Side-chain swaps in an antibody Fv modelled against GlmS

The target is glutamine--fructose-6-phosphate aminotransferase (GlmS) from Sulfurisphaera tokodaii, possibly a single domain of it: VIEEIKNAERVIVIGAGTSYHAGLYFSIELNRLGINSLPVIASEYYNVRSKKGDLVFAISQSGETIDVLQGIRMMRNSGAKIISLTNVIESAIARESDYKIYMRAGPEIGVAATKTFTTQLASILFILSVLKKENLKKMEK

The starting antibody Fv is: VH: QLQLQESGPGLVKPSETLTLTCTVSGGSISSRSYYWVWIRQPPGKGLEWIGHISYSGRTYYNPSLKSRVTVSVDTSKNQFSLKLNSVAATDTALYYCARTFYGDSGSAFDIWGQGTLVTVSS VL: QSALTQPASVSGSPGQSITISCTGTSSDVGSYNLVSWYQQHPGKAPELMIYKVSNRPSGVSDRFSGSKSGNTASLTISGLQAEDEADYYCSSYTSDYTWVFGGGTKLTVL

Modelled complex:
């Protein structure tokens, strides 16, 4: 997964609602690391022209967010590769992704949406920490 | 509190076009979180999904009806509409408008209108 | 036309539990965790009871629960009450970006 992010011509980050906001943060930090990134609101996926060389990072707690699913299908049909970040093994979005990252599982009871956003951010921060660590290794050469 | 209200004719002649309108009150039809839906129920029978439209105008239709159906939105009137061409007796049904929520919390038809009966008869 | 199979009717006595099945295919119930259940009393519009297979919307009694195994979803009503007598419909998202309903089940409370 890390190598796919590093080698992508552009990282398109797609999500709905709170997942979009997590993706926005990820996209901003990727751009600060020199990785070209575009955050996308899932309901507006049709405004984005994807191509071979693009990597789509799809954020969905349930793995069943309809606009995300439709967006990754369109972008994959245009040649993009798909990475999913979801809580649900074998969800529709996970099954249709080339690479899968599963957030730490927890019960979906009551205020589970709040816990889910925190888990998304934790996963994003971990990915960013690995990317930052590799940047520091390059600079030490 | 968001409410949906169907309006339109109760009687339509065979081969004519059925037009129904759903008025959204207590909320905006332009919300990015919802699709606006038409569902029907023939007398004594089950529910049939007709199609839906997003806030931006994207539509999806039941394949069995796709050649005859058009769903549209009018954001200035906070309304969406159903047009069903070339109706027959089998199109007699109670027609509902509804809202589909979607996002990380799932997707389902969470708010329904009261329904309006449409009879197709000579 | 119904794409999902439900029993035509089920019955139970007050206080009992009953289960209504909803069988689809690998292209709908089997592929998506987007199964929902609706209760319809005579002369009324349907009301959402369960979404995302097992989630209850606010205001729905915890006597209603949902589950799924393979291509079959289930609605379970525990502690059956007279007001539970109604028609029940399942619905699922499909691989063609559409929605389908089951044929409906009439629940009779004896």
């Amino acid at each position: 997964v890390i190598e796919e992010i590093k080698n992508a011509e552009r990282v398109i980050v797609i999500g709905a609602g709170t997942s979009y906001h997590a993706g926005l943060y990820f996209s901003i930090e990727l751009n600060r690391l020199g990785i070209n990134s575009l955050p996308v609101i899932a309901s507006e996926y049709y405004n984005v022209r994807s191509k071979k060389g693009d990597l789509v990072f799809a954020i969905s707690q349930s793995g069943e967010t309809i606009d995300v699913l439709q967006g990754i299908r369109m972008m994959r049909n245009s040649g993009a590769k798909i990475i999913s970040l979801t809580n649900v093994i074998e969800s529709a979005i996970a099954r249709e992704s080339d690479y899968k990252i599963y957030m730490r599982a927890g019960p979906e009871i009551g205020v589970a949406a709040t816990k889910t956003f925190t888990t998304q951010l934790a996963s994003i921060l971990f990915i960013l920490s690995v990317l930052k660590k590799e940047n520091l290794k390059k600079m030490e050469k | 509190q968001l409410q949906l209200q169907e309006s339109g004719p109760g009687l339509v002649k065979p081969s004519e076009t059925l037009t129904l309108t759903c008025t959204v009150s207590g909320g905006s039809i332009s919300s990015r979180s919802y699709y606006w839906v038409w569902i029907r129920q023939p007398p004594g029978k089950g529910l049939e999904w007709i199609g839906h439209i997003s806030y931006s105008g994207r539509t999806y239709y039941n394949p069995s009806l796709k050649s005859r159906v058009t769903v549209s939105v009018d954001t200035s009137k906070n309304q969406f509409s159903l047009k069903l061409n070339s109706v027959a007796a089998t199109d007699t049904a109670l027609y509902y408008c509804a809202r589909t929520f979607y996002g990380d919390s799932g997707s389902a038809f969470d708010i329904w209108g009261q329904g309006t009966l449409v009879t197709v008869s000579s | 036309q119904s794409a999902l199979t439900q029993p035509a009717s089920v019955s139970g006595s007050p206080g009992q539990s009953i289960t209504i099945s909803c069988t689809g295919t690998s292209s709908d119930v089997g592929s998506y965790n987007l199964v929902s259940w609706y209760q319809q009393h005579p002369g009324k519009a349907p009301e959402l009871m369960i979404y995302k297979v097992s989630n209850r919307p606010s205001g729905v009694s915890d006597r209603f629960s949902g589950s799924k195994s393979g291509n079959t979803a289930s609605l379970t009503i525990s502690g059956l009450q007279a007001e539970d007598e109604a028609d029940y419909y399942c619905s699922s998202y499909t691989s063609d970006y559409t929605w389908v309903f089951g044929g409906g089940t009439k629940l009779t409370v004896l």

Antibody residues carry the label HC (heavy chain) or LC (light chain) and are numbered sequentially along each chain. Every structure and every effect on binding described here comes from calculation, not experiment.

The site spans several helices and loops. In the starting model, the target's Ile66 lies against LC Leu34, Tyr93 and Trp99. The first two heavy-chain binding loops, CDR-H1 and CDR-H2, face the target's Glu44, while CDR-H3 reaches its Ser19, Gln61, Thr65 and Asp67. CDR-L1 meets the target's Glu64, Arg73 and Arg95. Each variant is built on, and compared with, the best design so far, called the template.

The first variant is HC Y102W/S105L, in CDR-H3. HC Tyr102 rests against the target's Asp67 and hydrogen-bonds to it, while HC Ser105 has no stable partner. Predicted binding is weaker, and the template stays. The variant cannot be placed reliably, so its contacts are unknown. Tryptophan is bulkier than tyrosine and lacks its hydroxyl, which may suit the aspartate poorly.

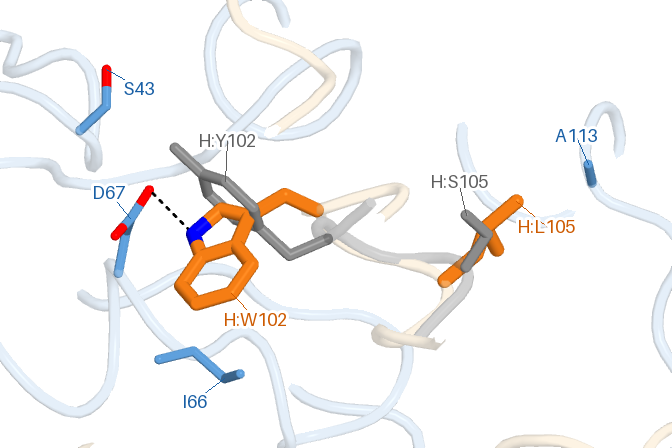
HC Y102W/S105L near target Ser43, Ile66 and Asp67, with old side chains gray, new ones orange and target residues blue. Each close-up shows one of several predicted models, with close polar atoms joined by dashes; only those that persist from model to model count as bonds in the text.

HC S54Y/S105L/S107N replaces a serine in CDR-H2 and two in CDR-H3. Only HC Ser107 reaches the target, grazing Ile66. The modelled interface is about as good as before, and the swaps are not kept. HC Tyr54 contacts and hydrogen-bonds to the target's Ser43, and HC Asn107 settles against Ile66. However, HC Tyr55 and Tyr60 lose their hydrogen bonds to the target's Glu44 and Tyr45, so gains and losses may cancel.

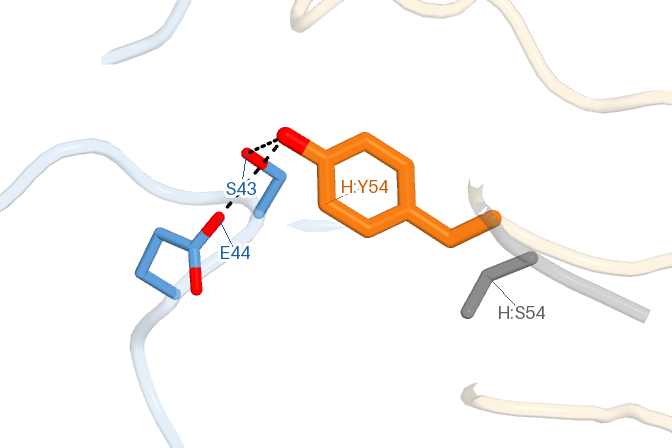
HC S54Y beside target Ser43 and Glu44.

HC S54Y/S105L changes the same two unengaged serines but leaves HC Ser107 alone. The calculation favors it, and it becomes the template. HC Tyr54 now lies against the target's Ser43 and Glu44 and hydrogen-bonds to both, although HC Tyr55 again releases Glu44. HC Leu105 only brushes the target's Gln61, and HC Asp104 gains bonds to Ser60 and the Gln61 backbone. The tyrosine plausibly helps by spanning a gap that serine cannot. Comparison with the preceding variant shows that asparagine at HC 107 cancels the pair's predicted benefit.

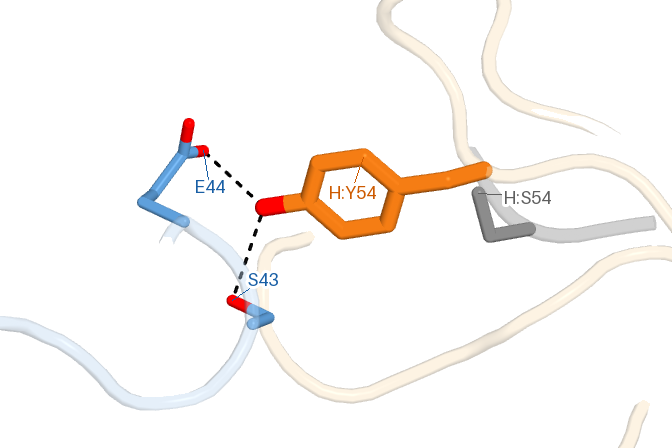
HC S54Y with target Ser43 and Glu44.

HC D104S is combined with LC S31W/Y93W. HC Asp104 hydrogen-bonds to the target's Ser19, Ser60, Gln61, Ser62 and Thr65. LC Ser31 bonds through its backbone to the target's Arg95, and LC Tyr93 covers Ile66 while bonding to Gln70. The modelled interface deteriorates sharply, leaving no dependable binding geometry, and the swaps are dropped. Serine probably lacks the reach and charge to hold the cluster of hydroxyls, and the tryptophans may crowd their neighbors, but these effects cannot be separated.

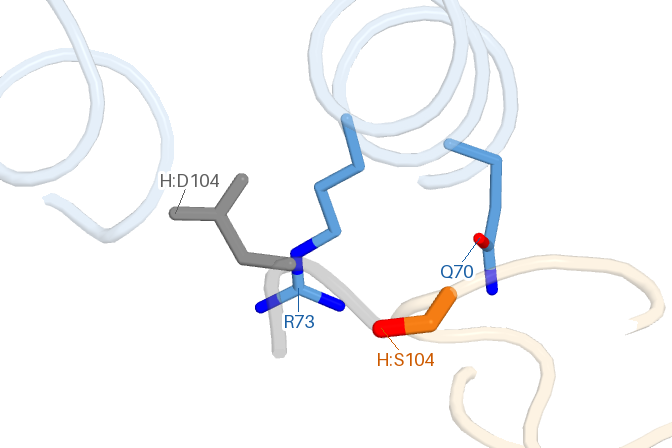
HC D104S, with the template overlaid on the variant's pose and target Gln70 and Arg73 drawn.

HC H52Y/Y54S moves a tyrosine within CDR-H2. HC His52 has no lasting target contact, whereas HC Tyr54 engages the target's Ser43 and Glu44. This pair is strongly disfavored by the calculation and is set aside. Its placement on the target is uncertain. Losing HC Tyr54 may cost something, but the starting design docks with serine there, so crowding by the larger ring at HC 52 is also a suspect.

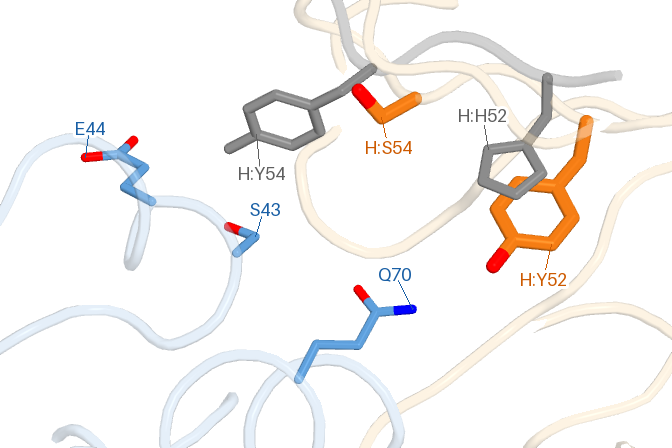
HC H52Y/Y54S near target Ser43, Glu44 and Gln70.

The next variant joins HC F101D/L105S to LC S31Y. HC Phe101 has no regular partner on the target, HC Leu105 skims Gln61, and LC Ser31 offers only its backbone to Arg95. Predicted binding is stronger, and all three swaps enter the template. LC Tyr31 keeps the backbone bond, leans on the target's Arg95 and hydrogen-bonds to Glu96. Elsewhere, HC Tyr102 and LC Tyr97 gain bonds to the target's Asp67, while HC Asp104 loses those to Ser60 and Gln61. A ring tipped with a hydroxyl suits adjacent arginine and glutamate side chains, though the heavy-chain swaps may also contribute by reshaping CDR-H3.

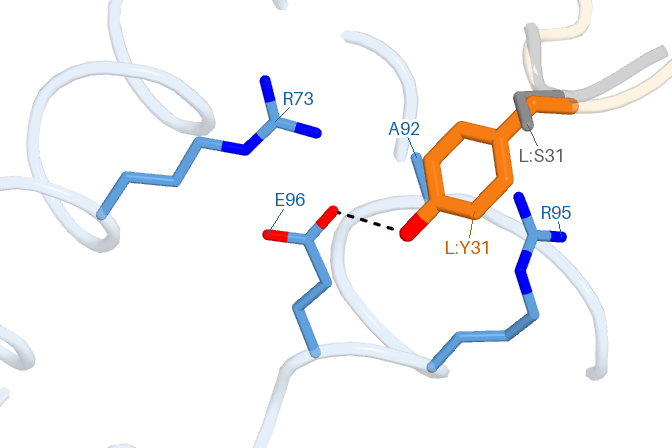
LC S31Y among target Arg73, Ala92, Arg95 and Glu96.

HC D104E with LC Y31S lengthens the acid that bonds to the target's Ser19 and Thr65 and removes the ring beside Arg95 and Glu96. Predicted binding is probably weaker, so the template stands. HC Glu104 keeps the target's Thr65 and trades Ser19 for Ser60, Ser62 and the Gln61 backbone. LC Ser31 retains only the backbone bond to Arg95. Since the glutamate remains well engaged, the lost tyrosine contacts may account for any decline.

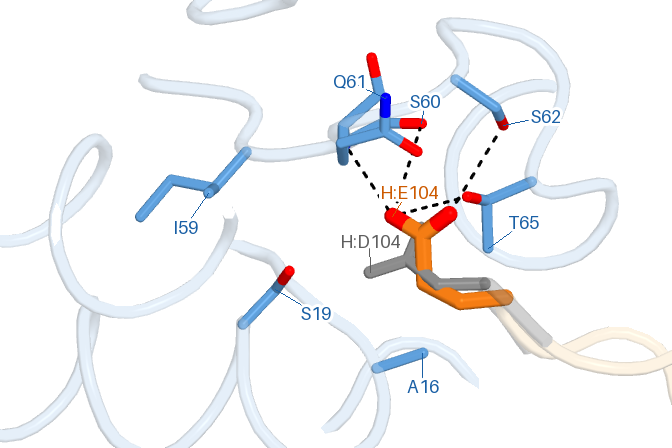
HC D104E among target Ser19, Ser60, Gln61, Ser62 and Thr65.

LC Y31S/N33K alters CDR-L1, where LC Tyr31 meets the target's Arg95 and Glu96, and LC Asn33 sits against Glu64 and bonds to it through the backbone. The combination is computed to be very unfavorable and is discarded. No trustworthy arrangement of the complex emerges. Lysine near a glutamate looks attractive, but its long chain may not fit where asparagine does. Because other designs dock with LC Ser31, the lysine is the likelier cause.

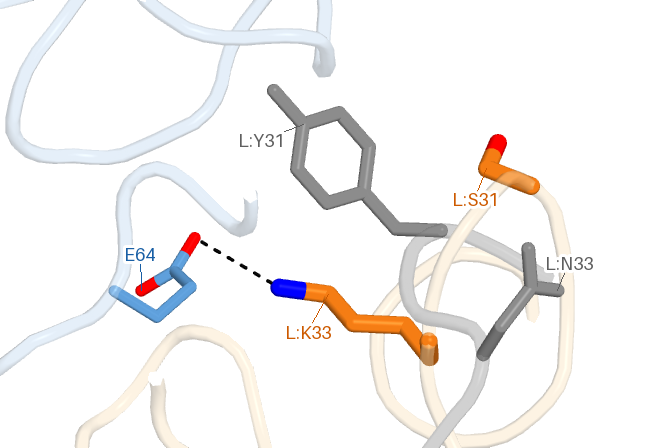
LC Y31S/N33K near target Glu64, with the template overlaid on the variant's pose.

In HC S56R/D104E, the serine being replaced has no persistent contact in the template, and the aspartate bonds to the target's Ser19 and Thr65. Predicted binding is essentially unchanged, and neither swap is adopted. HC Arg56 forms a salt bridge with the target's Glu44, while HC Glu104 preserves both bonds and also reaches Ser60 and Gln61. The added contacts bring no net gain, perhaps because long, charged side chains are costly to immobilize and strip of water.

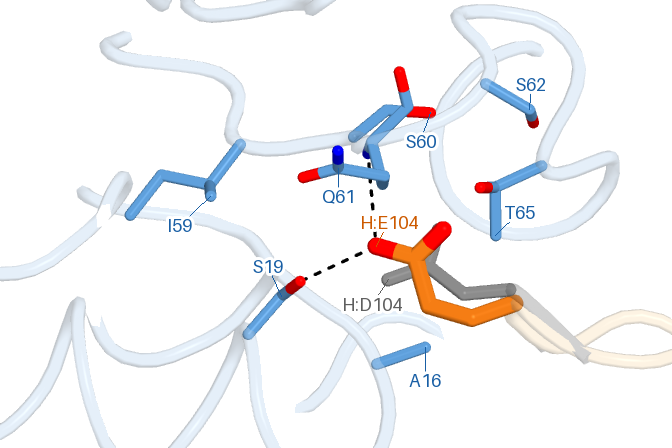
HC D104E with target Ser19, Ser60, Gln61 and Thr65.

HC H52N with LC Y31S replaces a histidine that makes no steady contact and the tyrosine facing the target's Arg95 and Glu96. The calculation is indifferent, and the template is retained. HC Asn52 finds no partner either, and LC Ser31 keeps just the backbone bond. Either the tyrosine matters less than its contacts suggest, or the asparagine compensates in a way the contacts do not reveal.

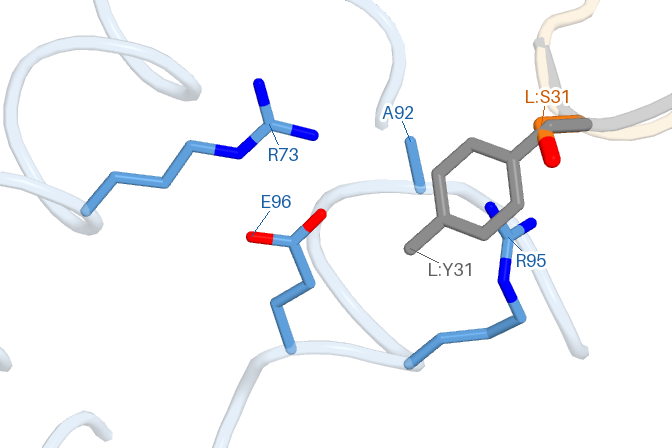
LC Y31S beside target Arg95 and Glu96.

HC S33N/T100H with LC Y31S pairs the same removal of the ring at the target's Arg95 with swaps of two heavy-chain residues that lack stable target contacts. Predicted binding is much weaker, and nothing is carried forward. HC Asn33 stays unengaged, and HC His100 just grazes the target's Ile66. The light chain loses the same contacts as in the preceding variant, so those losses do not explain the drop. A bulky histidine at the base of CDR-H3 might strain the loop.

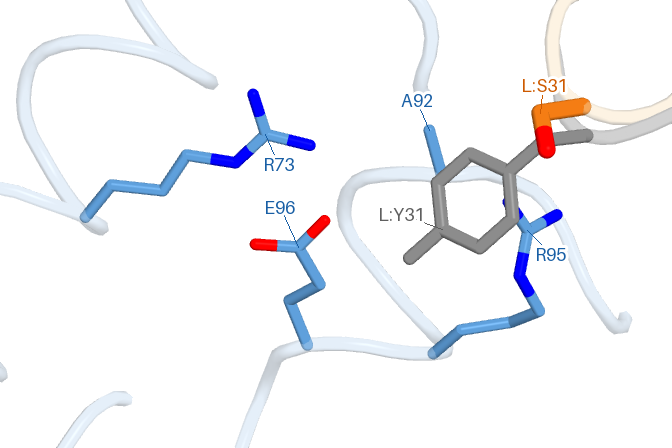
LC Y31S with target Arg73, Ala92, Arg95 and Glu96.

HC R32Y/S33T/S56R spans CDR-H1 and CDR-H2. HC Arg32 lies on the target's Ile41 and bonds through its backbone to Ser43, while neither serine has a consistent partner. The modelled interface improves, making this the template. HC Tyr32 keeps both contacts, HC Thr33 lightly touches the target's Ala16 and Gly17, and HC Arg56 forms the salt bridge to Glu44. HC Asp104 shifts from the target's Ser19 toward the backbone of Gln61 and Ser62. Charge pairing may help, but the same bridge gave no net gain alongside HC D104E, so the credit belongs to the set.

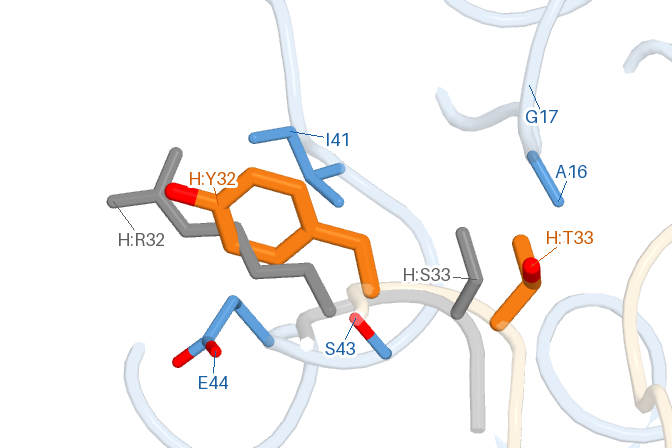
HC R32Y/S33T near target Ala16, Gly17, Ile41 and Ser43.

LC S95E changes a CDR-L3 serine at the fringe of the target's Gln70 and Arg73. The swap is computed to be neutral and is not kept. The glutamate remains equally marginal and forms no salt bridge, probably staying mostly in water. Elsewhere, LC Asn55 picks up contacts with the target's Ile109 and Gly110, without evident benefit.

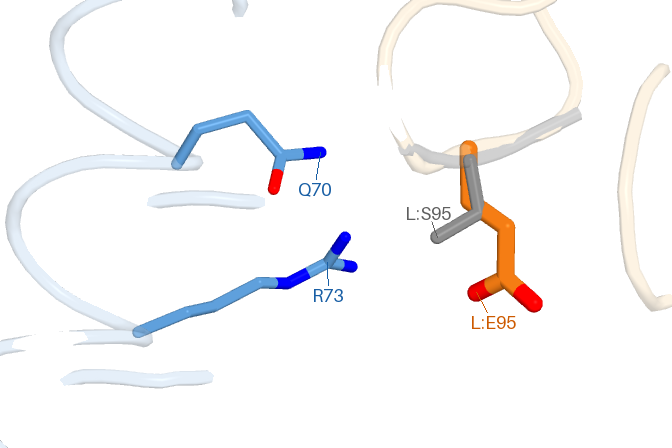
LC S95E beside target Gln70 and Arg73.

HC Y32N shrinks the residue that rests on the target's Ile41 and bonds to Ser43. Predicted binding holds about level, and the template keeps its tyrosine. HC Asn32 makes both contacts too. The hydrogen bond uses the antibody's backbone, which likely explains why an aromatic ring is dispensable here.

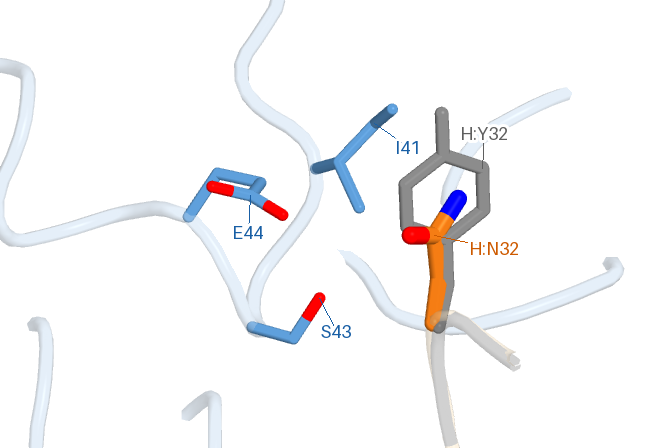
HC Y32N with target Ile41, Ser43 and Glu44.

The best design overall carries HC R32Y/S33T/S54Y/S56R/F101D and LC S31Y, and its predicted binding is far stronger than that of the starting Fv. Its sequence is: VH: QLQLQESGPGLVKPSETLTLTCTVSGGSISSYTYYWVWIRQPPGKGLEWIGHIYYRGRTYYNPSLKSRVTVSVDTSKNQFSLKLNSVAATDTALYYCARTDYGDSGSAFDIWGQGTLVTVSS VL: QSALTQPASVSGSPGQSITISCTGTSSDVGYYNLVSWYQQHPGKAPELMIYKVSNRPSGVSDRFSGSKSGNTASLTISGLQAEDEADYYCSSYTSDYTWVFGGGTKLTVL

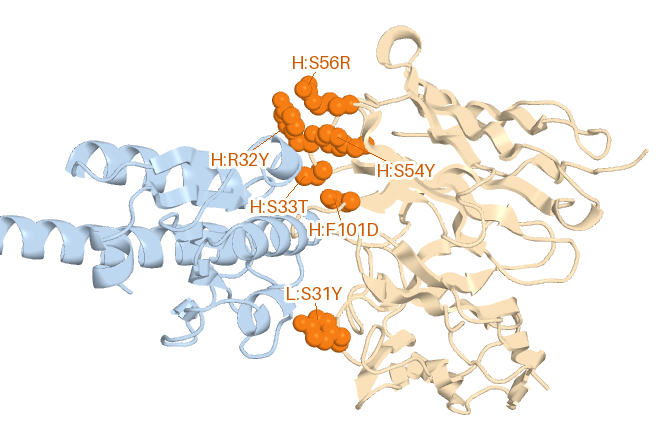
The whole final complex, with the target pale blue, the antibody pale orange and side chains that differ from the start as orange spheres.

For this target, the predictions favor aromatic and aliphatic side chains around its Ile66, supplied by HC Tyr102 and LC Leu34, Tyr93, Tyr97 and Trp99. Tyrosine hydroxyls at HC 35, LC 93 and LC 97 serve the neighboring Asp67 and Gln70. The favored designs keep an acid at HC 104 for the target loop from Gln61 to Thr65, with glutamate showing no advantage over aspartate. Tyrosine at HC 54 and arginine at HC 56 suit the target's Ser43 and Glu44 patch, and tyrosine at LC 31 suits Arg95 and Glu96, although each arrives alongside other swaps.

HC 32 and LC 95 tolerate the single swaps tried. The calculations argue against asparagine at HC 107, and against combinations that remove the HC 104 acid, put lysine at LC 33, or add bulk at HC 52, HC 100, HC 102 or LC 93.